Engineer: A tyrosine on a target helix lies between two helices of our minibinder. The target is the Dicer dsRNA-binding fold domain of Dicer-like protein 1 from Pyricularia oryzae.

Target: SLVVLAEFVATLPARPDEILSVDYTVVPVFGGFQGEVYLPASSPLRSAMGGVYRSKQLAKCAAAYAMCIQLYNSNYLDDHLKSTLAKVLPA

Starting binder: NDILYRLFVDAIKDAKKALAAAGKSGGDSDEEEEELKAFIEDLMQQAASSSDRDKFKKAADKILKD

Predicted starting complex, target first:
């Protein structure tokens, strides 16, 4: 899922000199850590949160997975691993 | 071409790799294993409908056994 998100962001519209990236944040919460992922502003979905885990690594992976699921469920990922942004981007 | 299934499998593999790459267990490896199981259950609930749950469960068992 980390690789899938990186590839999705790489296909986002960007300026020629701009490199878009996935931004991960792991926040300490009561009971462990919660991962959050943020996508560039050109993405139709901006952020997602994973569950709470005692491992920071798992918290990050959960957040990445949650983001991918939301993207697919909202029709922003097709069955060919292509972004659908040309078809669904708001005007 | 089932993207949800592929995302699920990929996430479990990423998690195993990340835990192994950390090269440590703060305590026992049993602790890591139990948390990985909870992680997998959570992922399955997010992606698998009740009709697909068996398929996702089989995939997770295979990855954990490896």
């Amino acid at each position: 899922s980390l690789v899938v998100l990186a590839e999705f962001v790489a296909t986002l519209p960007a300026r020629p000199d701009e490199i878009l990236s996935v931004d991960y944040t792991v926040v300490p919460v009561f009971g462990g850590f919660q991962g959050e992922v943020y996508l560039p502003a050109s993405s139709p979905l901006r952020s997602a949160m994973g569950g709470v885990y005692r491992s920071k690594q798992l918290a990050k992976c959960a957040a990445a997975y949650a983001m991918c699921i939301q993207l697919y469920n909202s029709n922003y990922l097709d069955d060919h691993l292509k972004s659908t942004l040309a078809k669904v981007l708001p005007a | 071409n089932d993207i949800l299934y592929r995302l699920f499998v990929d996430a479990i593999k990423d998690a195993k790799k990340a835990l192994a790459a950390a090269g440590k267990s703060g305590g026992d490896s049993d602790e890591e294993e139990e948390e990985l199981k909870a992680f997998i259950e959570d992922l399955m609930q997010q992606a698998a409908s009740s009709s697909d749950r068996d398929k996702f469960k089989k995939a997770a068992d295979k990855i954990l056994k490896d």

Analyst: That is the target's Tyr65, touched by binder residues Ala11, Leu43 and Gln46. All structures and binding outcomes here are predictions, with no measurements behind them.

Engineer: What about lysine in place of Ala18, methionine in place of Leu43 and serine in place of Asp54? Ala18 touches target Gln57, Leu43 meets Tyr65, and Asp54 has no lasting contact.

Analyst: Predicted binding is about the same, so the start remains the working design. Lys18 reaches target Leu2 and Cys61, and Met43 adds Ala62, but polar contacts lost elsewhere may offset this.

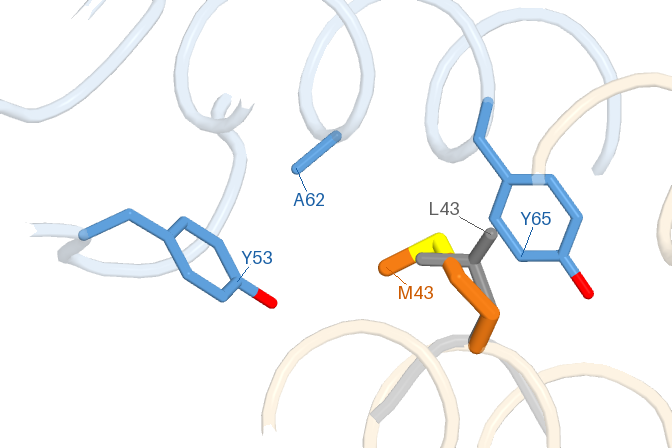
Methionine (orange) in place of Leu43 (gray), with target Tyr53, Ala62 and Tyr65 (blue). Throughout, dashed lines are the polar contacts of just the one model drawn; some don't hold up in repeat predictions, and the text doesn't count them.

Engineer: And serine in place of Asn1, valine in place of Ile3 and alanine in place of Leu43? On the target, Asn1 grazes Asp79, Ile3 touches Tyr72, Asp79 and Leu81, and Leu43 meets Tyr65.

Analyst: The calculation slightly favors this variant, and all three carry forward. Binder Ser1 hydrogen-bonds to Tyr72, Val3 lets go of Leu81, and Ala43 keeps its packing and backbone hydrogen bond with Tyr65. Smaller side chains apparently suffice.

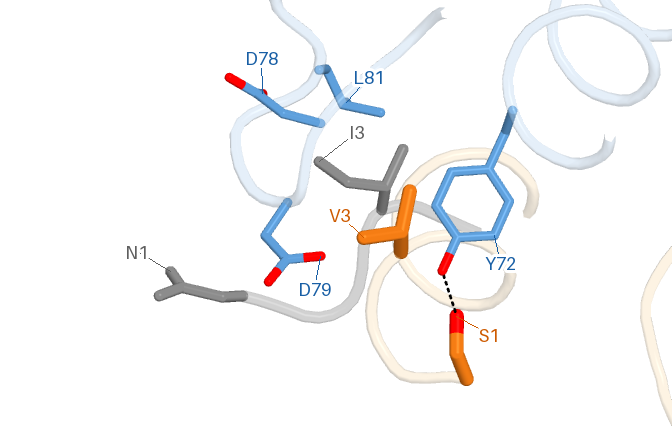
Valine in place of Ile3 and serine in place of Asn1, near target Tyr72 and Asp79.

Engineer: Phenylalanine in place of Val3, leucine in place of Ala18, valine in place of Leu19 and histidine in place of Ala22? Val3 touches target Tyr72 and Asp79, Leu19 meets Leu58, and both alanines adjoin Gln57.

Analyst: The calculation has no real preference. Phe3 adds target Leu77 and Leu81, and His22 hydrogen-bonds to Gln57, but binder Ser1 and Leu4 lose Tyr72, perhaps cancelling any gain.

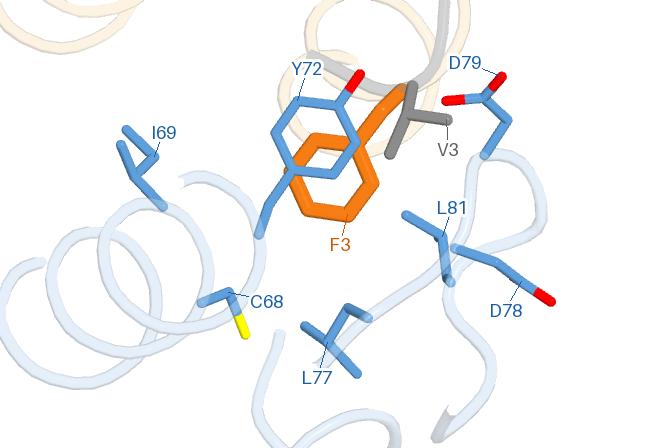
Phenylalanine in place of Val3, near target Tyr72, Leu77 and Leu81.

Engineer: Isoleucine in place of Phe8, leucine in place of Asp14 and lysine in place of Ala43? Phe8 grazes target Tyr65, Ala43 rests against it, and Asp14 hydrogen-bonds to the backbone of target Ser1 and Leu2.

Analyst: Predicted binding is far weaker. Ile8 meets Tyr65 and Lys43 bonds to target Tyr53, while Leu14 offers Leu2 and Cys61 only packing. Losing the aspartate's bonds may be costly, as may placing lysine among nonpolar groups.

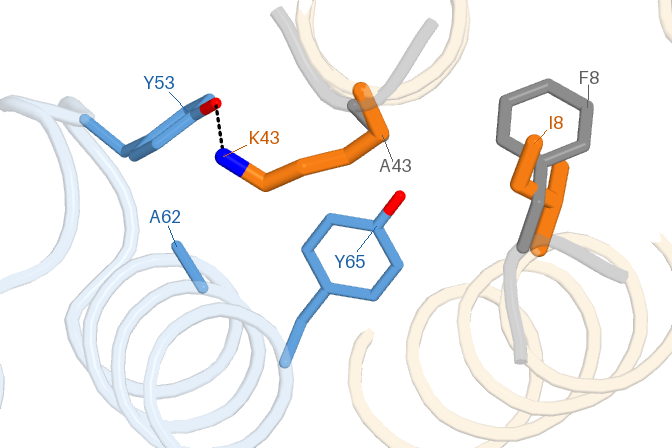
Lysine in place of Ala43 and isoleucine in place of Phe8, near target Tyr53, Ala62 and Tyr65.

Engineer: Tyrosine in place of both Val3 and Arg6, with valine in place of Leu7? On the target, Val3 touches Tyr72 and Asp79, Arg6 bonds to Asp79's backbone, and Leu7 covers Cys68, Ile69 and Leu81.

Analyst: This is less likely to bind, by the model. Both tyrosines reach Leu81, but the backbone bond goes and Val7 contacts Tyr65 instead. Valine may be too short for leucine's hydrophobic patch.

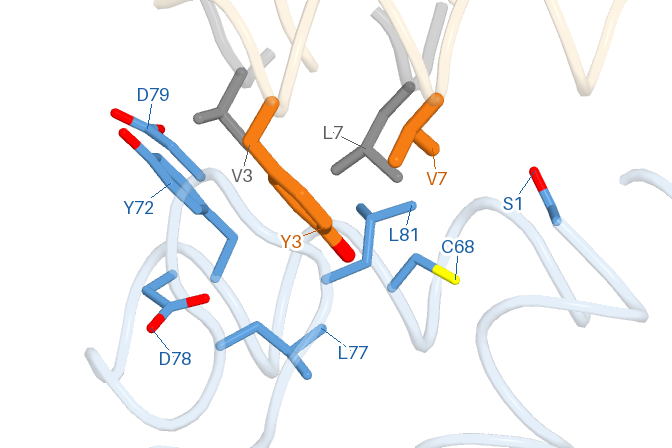
Tyrosine in place of Val3 and valine in place of Leu7, near target Cys68, Tyr72 and Leu81.

Engineer: Arginine in place of Gly27, aspartate in place of Glu35 and valine in place of Ala47? Gly27 has no steady partner, Glu35 touches target Tyr53 and Leu58 and bonds to the Arg54 and Ser55 backbone, and Ala47 skims Tyr65 and Ile69.

Analyst: Predicted binding is slightly stronger, making this the working design. Asp35 forms a salt bridge with Arg54, and Val47 settles against Ile69. Either might outweigh Arg27's positive charge near Arg54.

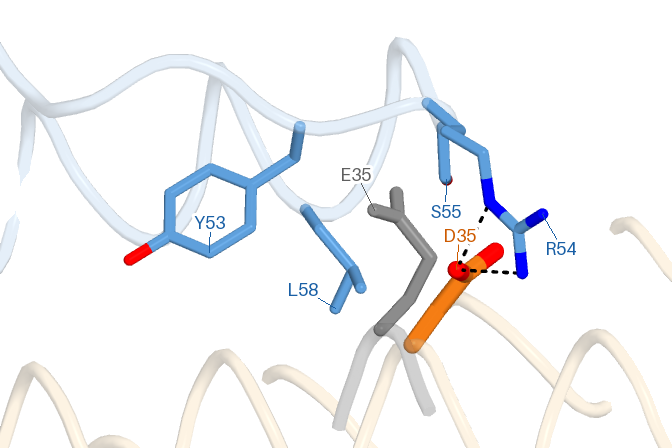
Aspartate in place of Glu35, near target Tyr53, Arg54 and Ser55.

Engineer: Tyrosine in place of Arg6, leucine in place of Asp10, glutamine in place of Glu34 and glutamate in place of Asp35? The first two bond to target backbone at Asp79 and Ser1 respectively; the others pair with Arg54.

Analyst: The calculation disfavors it. Tyr6 meets target Leu81 and Glu35 regains its backbone bonds, but the polar links you describe disappear. Their combined loss probably matters.

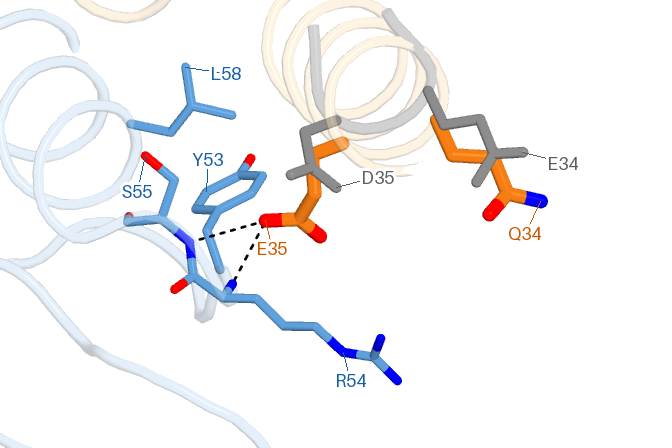
Glutamate in place of Asp35 and glutamine in place of Glu34, near target Arg54 and Ser55.

Engineer: Serine in place of Gly23, arginine in place of Lys57 and leucine in place of Asp61, all off the interface?

Analyst: Predicted binding hardly moves. The new residues also stay clear, and binder Glu31 takes over Glu34's bridge to target Arg54, plausibly an even trade.

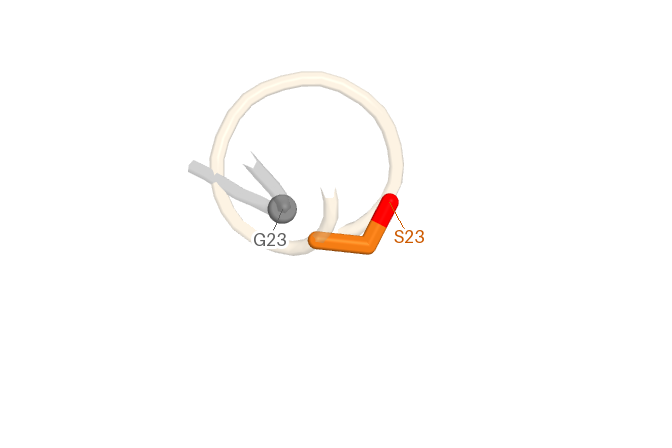
Serine in place of Gly23, with no target residue nearby.

Engineer: Arginine in place of both Lys37 and Gln45, and proline in place of Ser50? None steadily touches the target.

Analyst: It is about as likely to bind, by the model, presumably because the replacements make no lasting contact either.

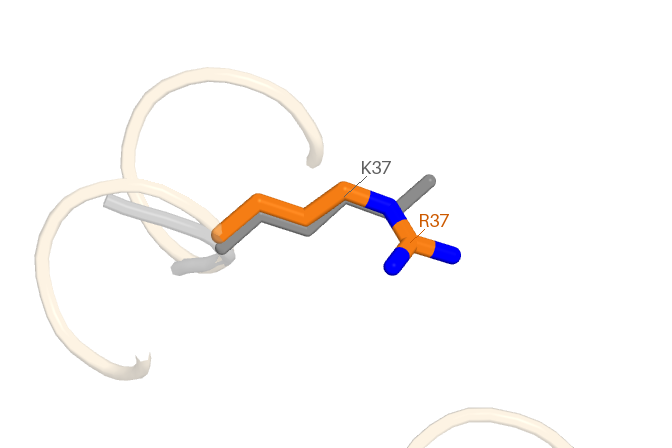
Arginine in place of Lys37, with no target residue nearby.

Engineer: Histidine in place of binder Ser1, valine in place of Asp14 and leucine in place of Asp35? Their respective target partners are now Asp79, the Ser1 and Leu2 backbone, and Arg54.

Analyst: Predicted binding is weaker. His1 disengages, while Val14 and Leu35 keep only packing. I suspect position 14, since valine's side chain cannot accept hydrogen bonds, though it is not isolated here.

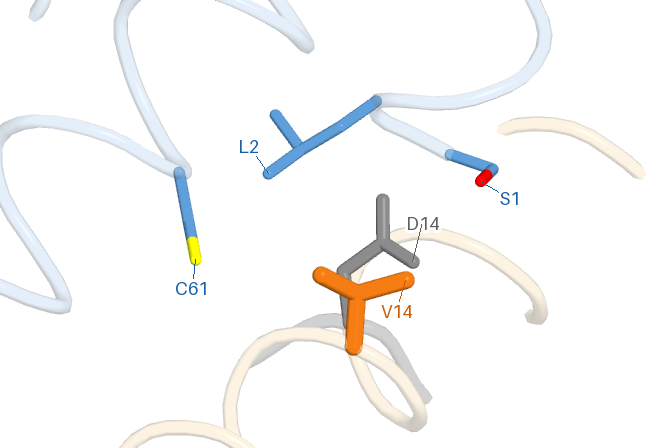
Valine in place of Asp14, near target Ser1, Leu2 and Cys61.

Engineer: Aspartate in place of Glu32, valine in place of Ala38, alanine in place of Lys55 and arginine in place of Lys57? Only Ala38 brushes the target, at Tyr53.

Analyst: The prediction is essentially level. Val38 sits against Tyr53, apparently adding little.

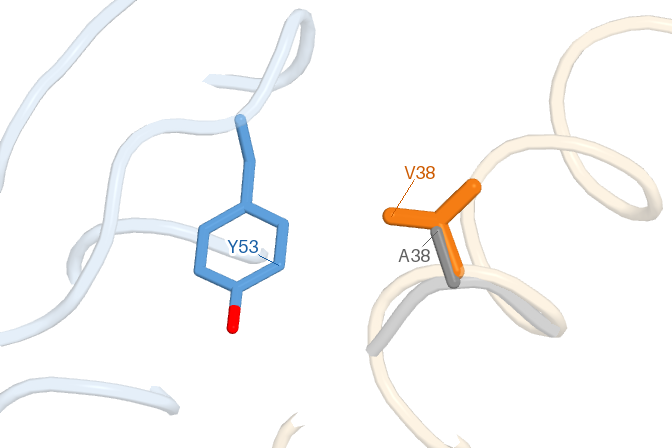
Valine in place of Ala38, beside target Tyr53.

Engineer: Aspartate in place of Arg27, tyrosine in place of Glu31 and histidine in place of Asp42? The first two lie near target Arg54; Asp42 hydrogen-bonds to Tyr53.

Analyst: Predicted binding stays similar. Tyr31 leans on Arg54 and His42 keeps the Tyr53 bond. The charge repulsion goes, but so do the salt bridges from Glu34 and Asp35, possibly balancing out.

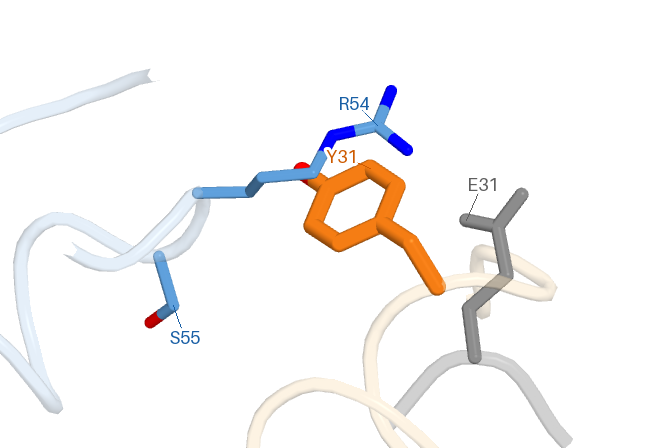
Tyrosine in place of Glu31, near target Arg54 and Ser55.

Engineer: Glutamate in place of Arg27, leucine in place of Asp35 and serine in place of Ala43? Arg27 neighbors target Arg54, Asp35 pairs with it, and Ala43 meets Tyr65.

Analyst: The calculation rates it about equal. Glu27 stays clear, Leu35 only skims Arg54, and Ser43 holds Tyr65. Asp35's salt bridge seems dispensable.

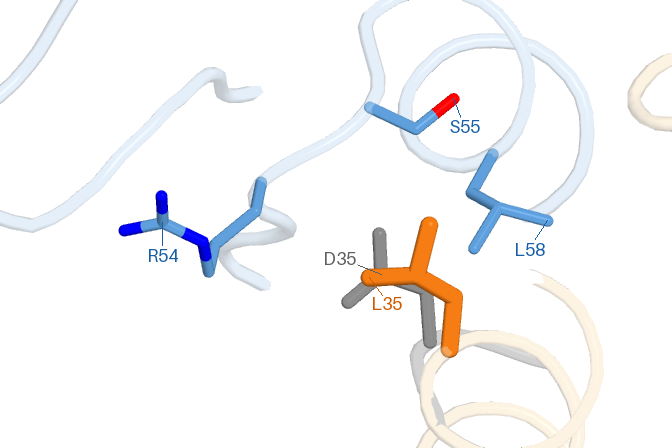
Leucine in place of Asp35, near target Arg54 and Leu58.

Engineer: Arginine in place of binder Ser1, glutamine in place of both Asp10 and Ala18, and isoleucine in place of Gln46? They contact target Asp79, Ser1, Gln57 and Tyr65, respectively.

Analyst: By the model, binding is less likely. Gln10 keeps its backbone bond, Gln18 adds target Cys61 and Ile46 adds Ile69. However, Arg1 disengages and Asp14 loses target Leu2, which may cost more.

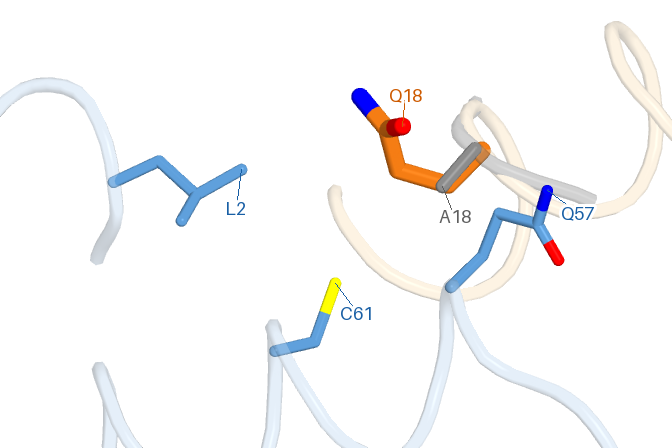
Glutamine in place of Ala18, near target Leu2, Gln57 and Cys61.

Engineer: Leucine in place of Asp10, alanine in place of Asp35, isoleucine in place of Ala38 and serine in place of Ala43? Their target neighbors are Ser1, Arg54, Tyr53 and Tyr65, in order.

Analyst: Predicted binding is much the same. Ser43 retains Tyr65, and the others make only glancing contact. Binder Glu31 bridges to Arg54, perhaps compensating for the bridges lost at 34 and 35.

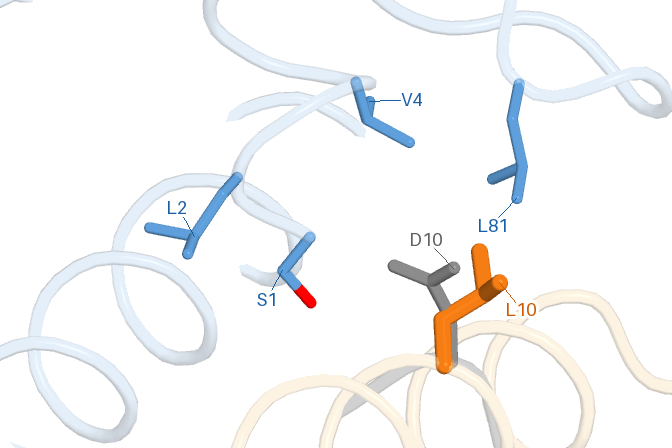
Leucine in place of Asp10, near target Ser1, Val4 and Leu81.

Engineer: Serine in place of Gly23, leucine in place of Asp28, tryptophan in place of Arg53 and asparagine in place of Asp66? These loop and third-helix residues lack steady target contacts.

Analyst: Predicted binding is stronger, and all four join the working design. None engages the target. Binder Glu31 bridges to target Arg54 and Arg27's repulsion disappears, but both also occurred in variants with no gain, so the contacts don't readily explain this.

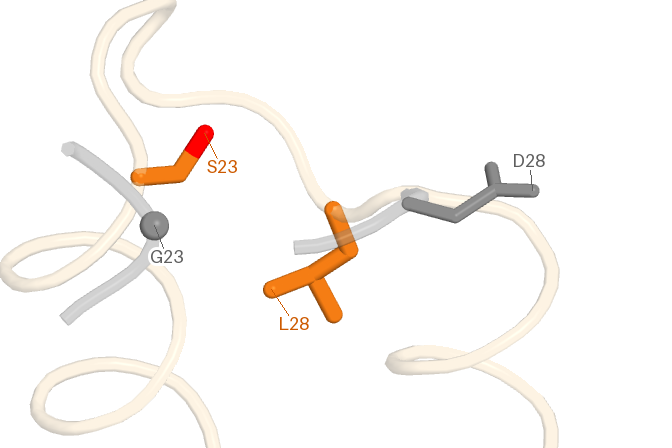
Serine in place of Gly23 and leucine in place of Asp28, with no target residue nearby.

Engineer: Arginine in place of Lys13, glutamate in place of Asp30 and proline in place of Asp54, all off the interface?

Analyst: The calculation slightly disfavors it. The replacements stay clear and binder Ala22 gains target Gln57, leaving the decline unexplained.

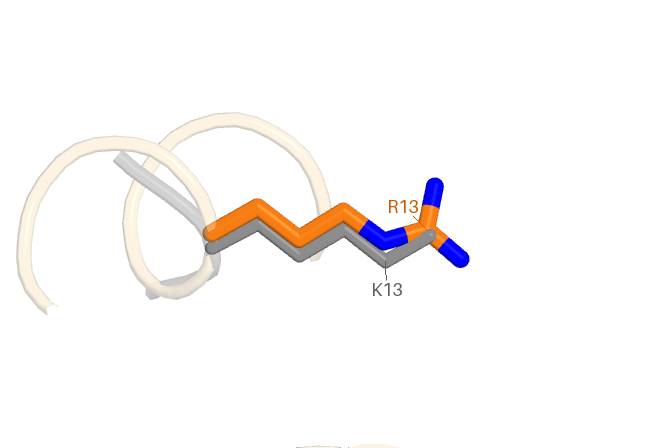
Arginine in place of Lys13, with no target residue nearby.

Engineer: Phenylalanine in place of Val3, and leucine in place of both Asp10 and Ala38? On the target, Val3 touches Tyr72 and Asp79, Asp10 bonds to Ser1, and Ala38 brushes Tyr53.

Analyst: Predicted binding is weaker. Phe3 adds target Leu77 and Leu81, and Leu38 meets Tyr53, but positions 10 and 14 both lose their bonds to the target backbone. Leu10 was tolerated in an earlier variant, so Asp14's loss looks the likelier cause.

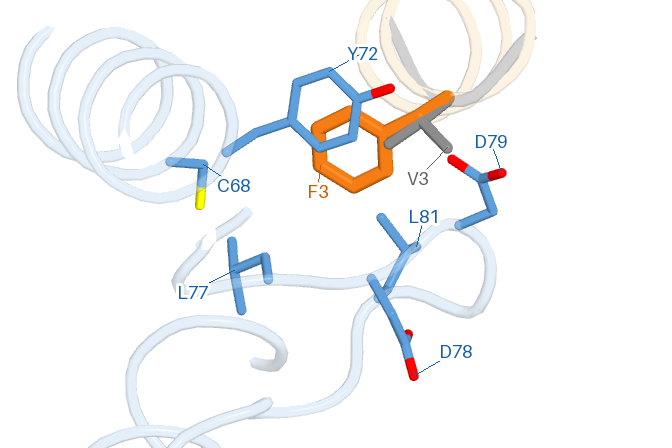
Phenylalanine in place of Val3, near target Tyr72, Leu77 and Leu81.

Engineer: Which design comes out best?

Analyst: The working design that gained Trp53, with predicted binding far stronger than the start's and a confidently modelled interface: SDVLYRLFVDAIKDAKKALAAASKSGRLSDEEEEDLKAFIEDAMQQVASSSDWDKFKKAADKILKN

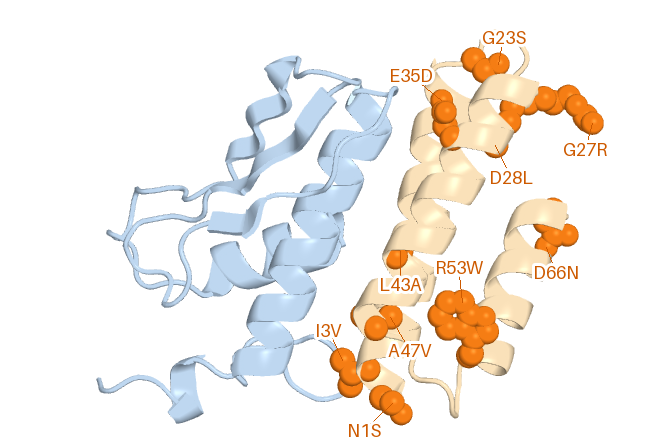
The final complex, with the target pale blue, the binder pale orange and substituted side chains as orange spheres.

Engineer: What does this target want from a binder?

Analyst: The predictions favor a hydrophobic center with polar edges. Leu7 covers target Cys68 and Leu81, and Phe39, never varied, spans Tyr53, Leu58, Cys61 and Ala62. Modest side chains suffice at binder positions 3, 43 and 47, against target Tyr72, Tyr65 and Ile69. At the edges, the model favors Asp14 bonding to the target's first two residues, and acids among positions 31, 34 and 35 near Arg54, though no single salt bridge appears essential.

Variants with nonpolar residues at 14, tyrosine at 6 or valine at 7 are disfavored, and those with aromatics at 3 gain nothing. Since the substitutions come in groups, each of these preferences is an inference.